# Mutating a nanobody against a nuclear transport factor 2 family protein

The target was a nuclear transport factor 2 family protein from a Xanthomonadales bacterium.

Target sequence: MSERAAVDRAIGLYFEGMNGNDAAVVALTDDVVFTGPMQPEPLTGEAAVRQHISEIAPFVARMDRKQTLIDGDQAAVVLEFEGLNGVVIEGVDLFRVRDGRICFNQSFFDTRPLLAGAR

Starting nanobody, numbered sequentially along the chain: EVQLVESGGGLVQPGGSLRLSCVGSGRFSSIFYAGWYRQAPGQEPEFLARIYFLGETKYADSVKGRFTISRDLAKSTVYLQMDYLKPEDTAVYYCNARAFGETEEAWGQGTQVTVSS

Co-folded model of the target and the binder:
Amino acid sequence: MSERAAVDRAIGLYFEGMNGNDAAVVALTDDVVFTGPMQPEPLTGEAAVRQHISEIAPFVARMDRKQTLIDGDQAAVVLEFEGLNGVVIEGVDLFRVRDGRICFNQSFFDTRPLLAGAR
Amino acid sequence: EVQLVESGGGLVQPGGSLRLSCVGSGRFSSIFYAGWYRQAPGQEPEFLARIYFLGETKYADSVKGRFTISRDLAKSTVYLQMDYLKPEDTAVYYCNARAFGETEEAWGQGTQVTVSS
Repeated sequence: MSERAAVDRAIGLYFEGMNGNDAAVVALTDDVVFTGPMQPEPLTGEAAVRQHISEIAPFVARMDRKQTLIDGDQAAVVLEFEGLNGVVIEGVDLFRVRDGRICFNQSFFDTRPLLAGAR
Repeated sequence: EVQLVESGGGLVQPGGSLRLSCVGSGRFSSIFYAGWYRQAPGQEPEFLARIYFLGETKYADSVKGRFTISRDLAKSTVYLQMDYLKPEDTAVYYCNARAFGETEEAWGQGTQVTVSS
């Protein structure tokens, strides 16, 4: 399997886990790091990151890959996320993949749509 | 260590309304969920309402339709609007929250609500 194919497959499993509410299918390294606008500190380690995925996935109505750009062991994925309450968030996730497993994921998205539920 | 402070409790007549506030230390936009519980003397704590990070809400059947949870992430504040209050709603009301990356919930000290004529 080419490096590009391995990166694409690892990203595909991430989206499958989110859309299917099945964090177990996501391929993570032992030392994976996740960060994003909702995390004051990065999450580190497979257990912490998988727990995070398992807490998010139940709230996903859909999570679509709009565009995937792969360069070596890294990727940028333009995505759209819709929550069960109808909130839609567009964003970009950065990934790095090692040995067919995600070792780094950083999410960038606009948090302002979350305020609609607060009023 | 996250700190939560409730306010807005007090004495109200049956049929009246109150709005409780819970202000968190730090950035409340980093929480996974926040919610409200109450405890009357001699009773177990009762879940009332929860709001998750995306804004989805959950309510106990006993308060559904009368209580509304909401939030203002810019102010690190969660609210509980309580309408059509009854003497049975008399209790100490607590807010709680759990931040992303934390395993334990933070709890406030509570605010007294008394519904009496």

All structures and binding effects described here were computed rather than measured.

## The CDR loops around target Pro40 and Phe59

The first candidate combined S30A, Y52E and R98K, which worsened predicted binding. In the starting nanobody, Ser30 of CDR1 lay against target Pro40, Tyr52 of CDR2 rested on target Phe59, and Arg98 of CDR3 formed a salt bridge with target Glu55. The mutant could not be placed reliably. Trading a ring for a carboxylate beside Phe59 was one plausible cost.

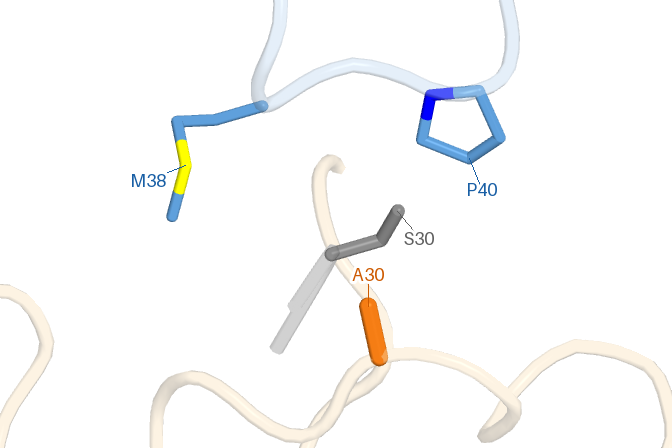
S30A overlaid on the parent's pose, with the old side chain gray, the new one orange, and target Met38 and Pro40 blue. In every panel, a dashed line is a polar contact in that particular model; the text goes by what most predictions agree on, which may be fewer bonds.

Next came I31K, L54Y and G55P. Relative to the parent, meaning the best design so far, predicted affinity was lowered. Binder Ile31 had no steady contact and Gly55 only grazed target Asn85, but Leu54 touched target Phe81 and hydrogen-bonded through its backbone to Asn85. No dependable pose emerged; the larger ring or rigid proline may have distorted this CDR2 turn.

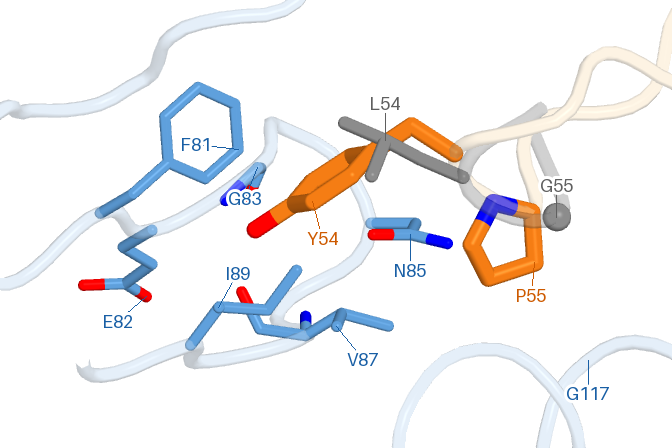
L54Y and G55P overlaid on the parent's pose, near target Phe81, Gly83 and Asn85.

With F32Y, F53D and F100Y, modelled affinity worsened. The parent's Phe32 met target Glu55 and Phe59, its Phe53 met Ile56 and Phe59, and its Phe100 met His52 and Ile56. Each mutation added polarity against this largely nonpolar surface, which might explain the lack of a convincing pose.

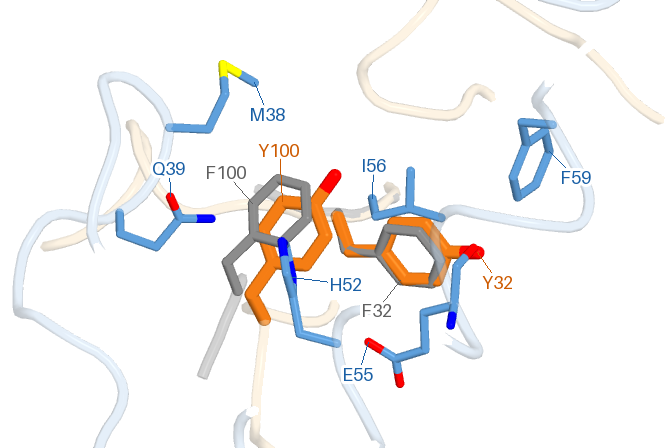
F100Y and F32Y overlaid on the parent's pose, near target His52, Glu55, Ile56 and Phe59.

Another candidate carried only S30G, which weakened predicted binding and left the pose uncertain. Glycine removed the side chain that had touched target Pro40 and probably made CDR1 more flexible.

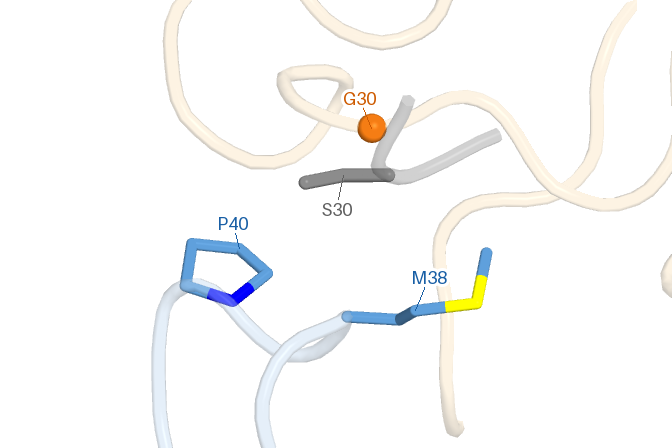
S30G beside target Met38 and Pro40.

F32P was also tried alone. Computed affinity fell below the parent's, and no trustworthy complex was found. Proline presumably could not replace the ring lying against target Glu55 and Phe59, and it may have bent the CDR1 backbone.

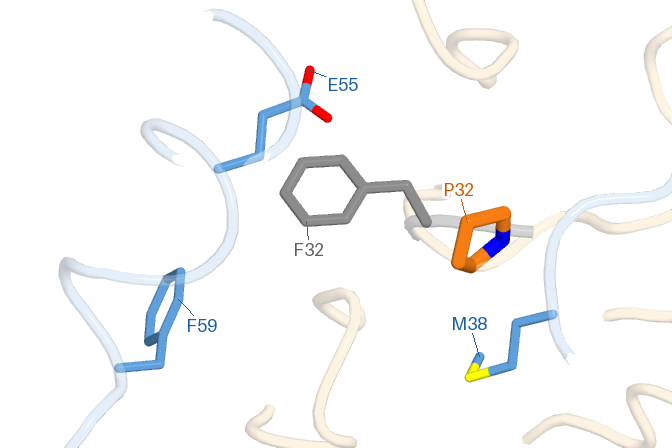
F32P beside target Met38, Glu55 and Phe59.

With S29L in CDR1, predicted affinity improved greatly. Binder Ser29 had only brushed target Met38, whereas Leu29 reached target Thr111 and Leu114. Binder Phe53 also gained contact with Met38. The branched hydrocarbon probably buried a nonpolar patch that serine was too short and polar to cover. This candidate became the parent.

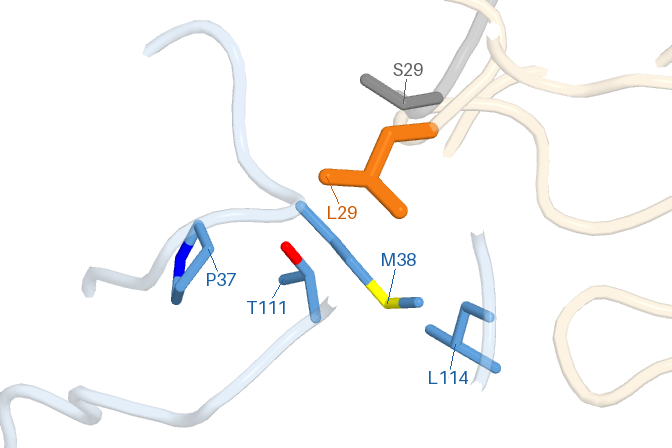
S29L among target Pro37, Met38, Thr111 and Leu114.

The next candidate paired Y52R with F100A, which sharply worsened predicted binding. Binder Tyr52 had leaned on target Phe59, and binder Phe100 on target Met38, His52 and Ile56. No reliable pose remained. Both mutations removed an aromatic ring, so either could have been responsible.

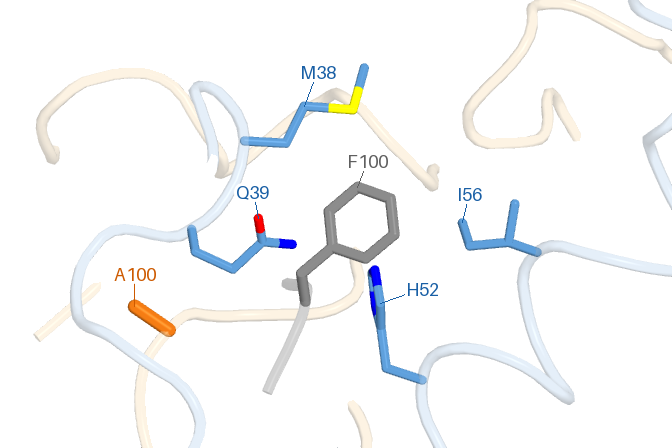
F100A overlaid on the parent's pose, near target Met38, His52 and Ile56.

R27F, F32K and L54W came together. Expected affinity was far lower than the parent's, with the pose unresolved. Binder Arg27 had scarcely reached target Pro37. Lys32 replaced the ring beside target Glu55 and Phe59 with a flexible, charged chain, while Trp54 may have been too bulky where leucine had fitted against target Phe81 and Val87.

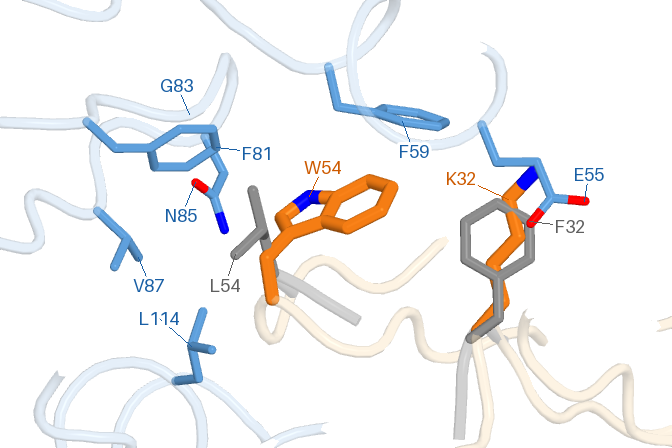
L54W and F32K near target Glu55, Phe59, Phe81 and Val87.

## Target Phe59, Asn85 and the surrounding surface

With E56F in CDR2, modelled affinity worsened. Binder Glu56 had touched target Phe59, and Phe56 kept that contact while adding target Asn85. A ring beside a ring looked chemically reasonable, and the contacts did not explain the loss.

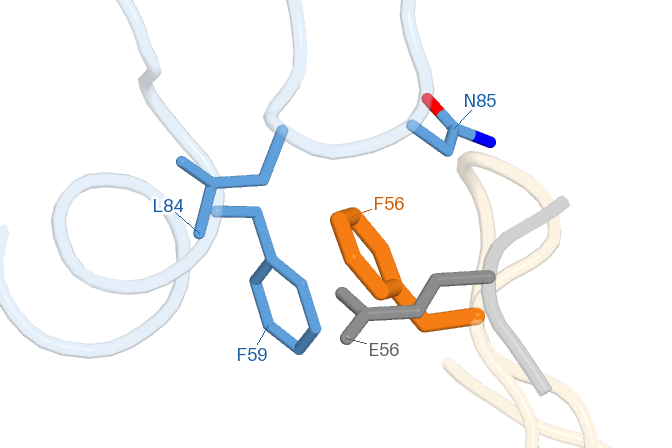
E56F beside target Phe59, Leu84 and Asn85.

Then came S30Y, Y52T and F100L, which greatly weakened predicted binding and gave no credible pose. In this parent, Ser30 touched target Pro40 and hydrogen-bonded to the backbone of target Met38, a close fit that tyrosine would probably disrupt. Thr52 and Leu100 also offered less surface than the rings that had covered target Phe59, Met38, His52 and Ile56.

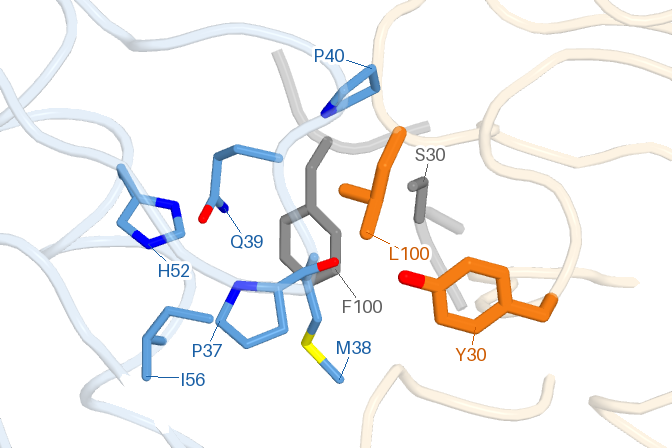
F100L and S30Y overlaid on the parent's pose, near target Met38, Pro40, His52 and Ile56.

E56Y was tried alone. Relative to the parent, predicted affinity was lowered. Like phenylalanine, binder Tyr56 lay against target Phe59 and Asn85, so extra contact again proved a poor guide to the outcome.

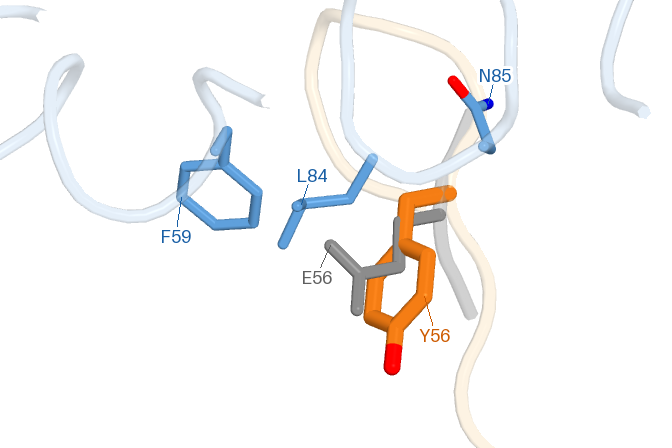
E56Y beside target Phe59, Leu84 and Asn85.

With F32Y alone, computed affinity was roughly maintained. Binder Tyr32 kept the contacts with target Glu55 and Phe59 and added a hydrogen bond to the Glu55 backbone. That bond may only have repaid the cost of stripping water from the hydroxyl. The parent kept Phe32.

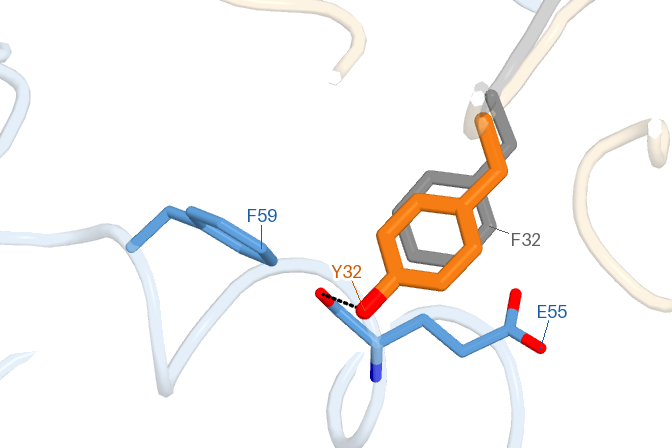
F32Y beside target Glu55 and Phe59.

Another candidate joined F32H and E56D, which worsened predicted binding. Binder His32 still touched target Glu55, and Asp56 hydrogen-bonded to target Asn85, but both positions lost target Phe59. Binder Phe100 and the Gly101 backbone gained contacts with Glu55, apparently too little to offset uncovering that ring.

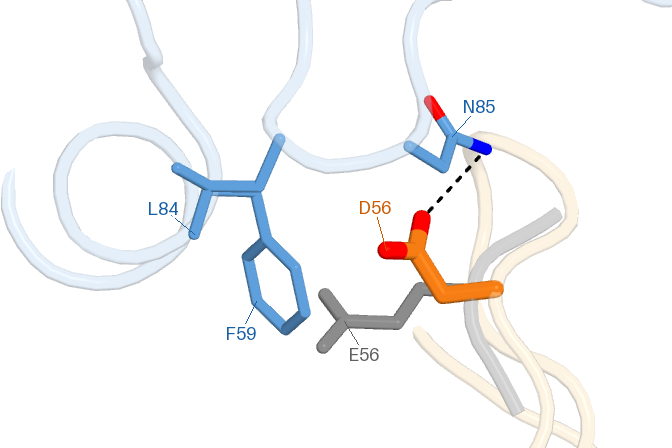
E56D beside target Phe59, Leu84 and Asn85.

## CDR3 and its neighbours along the target's Gln51–Phe59 stretch

E56F returned alongside G101A and E102S. Relative to the parent, predicted affinity was raised. Binder Phe56 now touched target Leu84 as well as Phe59 and Asn85. In CDR3, Ala101 settled against target Leu43, which glycine had only grazed, and made a backbone hydrogen bond to target Glu55. Ser102 made one to target Gln51, where Glu102 had lacked a steady partner. Because E56F alone had been unfavorable, the gain probably depended on one or both CDR3 mutations. All three were carried forward.

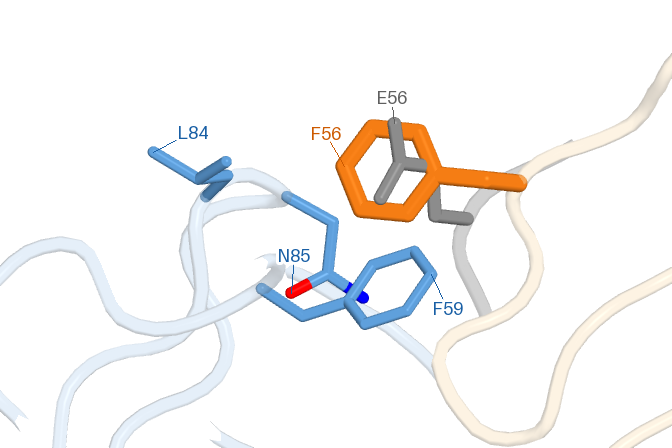
E56F with target Phe59, Leu84 and Asn85.

With F53H, R98Q and A101S, modelled affinity worsened greatly, and the nanobody had no clear placement. His53 put a more polar ring where phenylalanine had met target Ile56 and Phe59. Neutral Gln98 could not form the salt bridge to target Glu55, and Ser101 added a hydroxyl where alanine had met target Leu43. Any of these could have contributed.

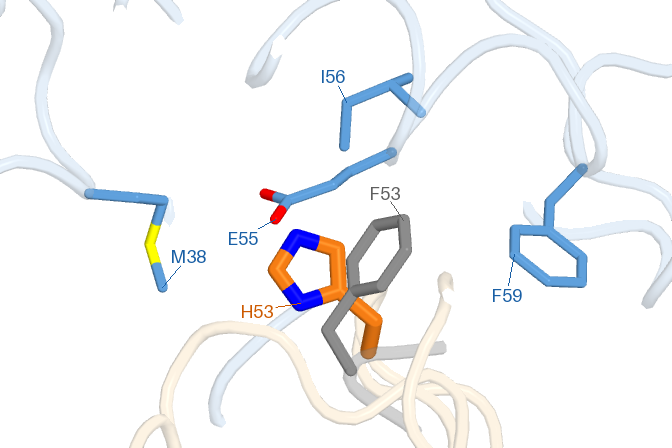
F53H among target Met38, Glu55, Ile56 and Phe59.

Next were S30F, Y52K and S102T, which severely weakened predicted binding and left no dependable pose. Binder Phe30 may have crowded target Pro40, and Lys52 gave up the ring against target Phe59. Thr102 could in principle have kept the backbone bond to target Gln51, so its role was unclear.

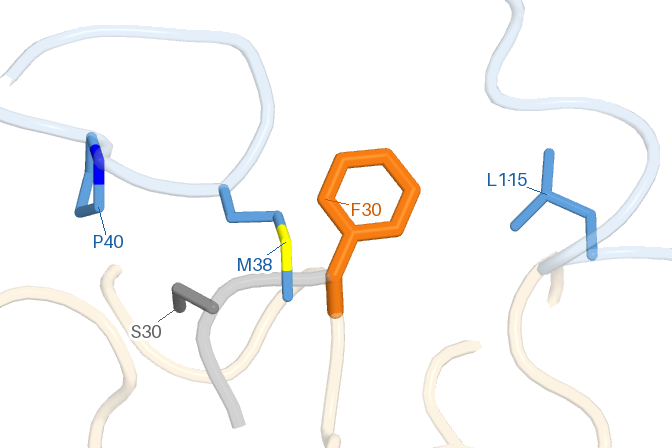
S30F overlaid on the parent's pose, near target Met38, Pro40 and Leu115.

L29N was paired with F100Y. Expected affinity dropped far below the parent's, and the pose was uncertain. Polar Asn29 was probably a poor substitute for leucine against target Thr111, Leu114 and Leu115. Binder Tyr100 also needed room for a hydroxyl among target Met38, His52, Glu55 and Ile56.

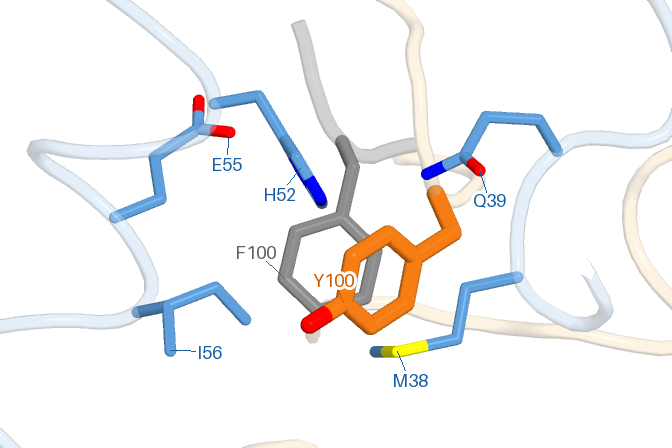
F100Y overlaid on the parent's pose, near target Met38, His52, Glu55 and Ile56.

With R98K and A99E, predicted affinity improved, and this candidate became the parent. Binder Lys98 preserved the salt bridge to target Glu55, while Glu99 brushed target Pro40 where alanine had made no steady contact. Binder Arg27 lost a hydrogen bond to the backbone of target Pro37. These contacts did not explain the gain, and neither mutation could be credited alone.

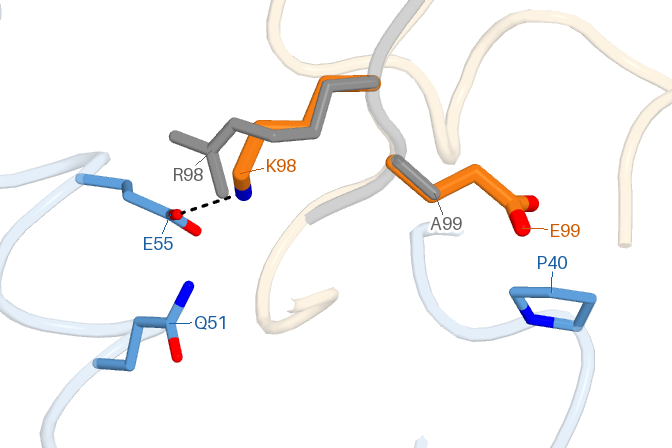
R98K and A99E near target Pro40, Gln51 and Glu55.

The new parent then received F32Y, which left predicted binding about the same. Binder Tyr32 rested on target Glu55 and Phe59 as phenylalanine had, this time without the hydrogen bond, suggesting that the ring mattered more than the hydroxyl. The mutation was not kept.

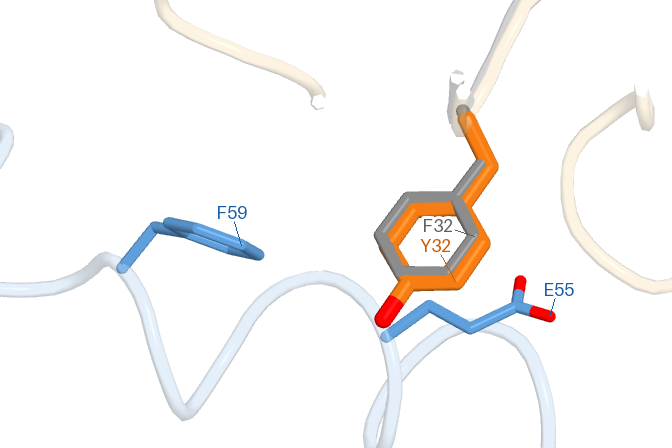
F32Y with target Glu55 and Phe59.

## The whole interface

The best design carried S29L, E56F, R98K, A99E, G101A and E102S. It was predicted to bind far better than the starting nanobody, with a confidently modelled interface.

Final sequence: EVQLVESGGGLVQPGGSLRLSCVGSGRFLSIFYAGWYRQAPGQEPEFLARIYFLGFTKYADSVKGRFTISRDLAKSTVYLQMDYLKPEDTAVYYCNAKEFASTEEAWGQGTQVTVSS

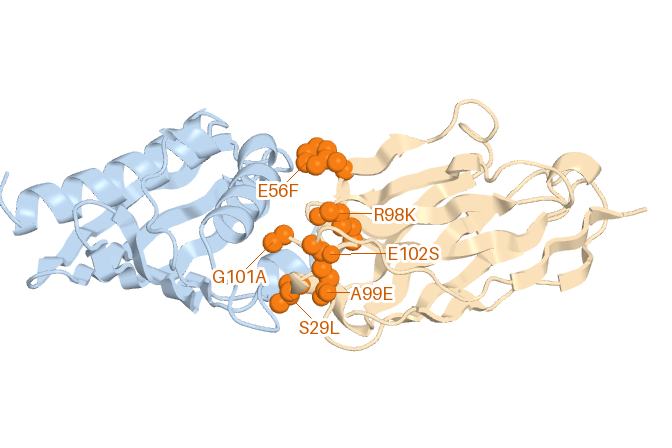
The final complex, with the target pale blue, the binder pale orange and side chains that differ from the start as orange spheres.

The predictions favored broad nonpolar coverage of this target. The clearest case was leucine at binder position 29, against target Thr111, Leu114 and Leu115. Aromatic rings at binder positions 32, 52 and 53 surrounded target Phe59, with phenylalanine or tyrosine serving about equally at 32. Binder Leu54 covered target Phe81, and binder Phe100 covered target Met38, His52 and Ile56. Positions 52, 53, 54 and 100 were only mutated in combinations, so their individual importance remained an inference.

In CDR3, the favored designs kept a positive charge at 98 facing target Glu55, best as lysine paired with Glu99. They had small residues at 101 and 102, whose backbones bonded to target Glu55 and Gln51. A ring at binder position 56 was favored only alongside those small residues.

The predictions disfavored replacing binder Ser30, putting proline at 32, and combinations that shrank the aromatic side chains or brought charged or polar groups onto the nonpolar contacts.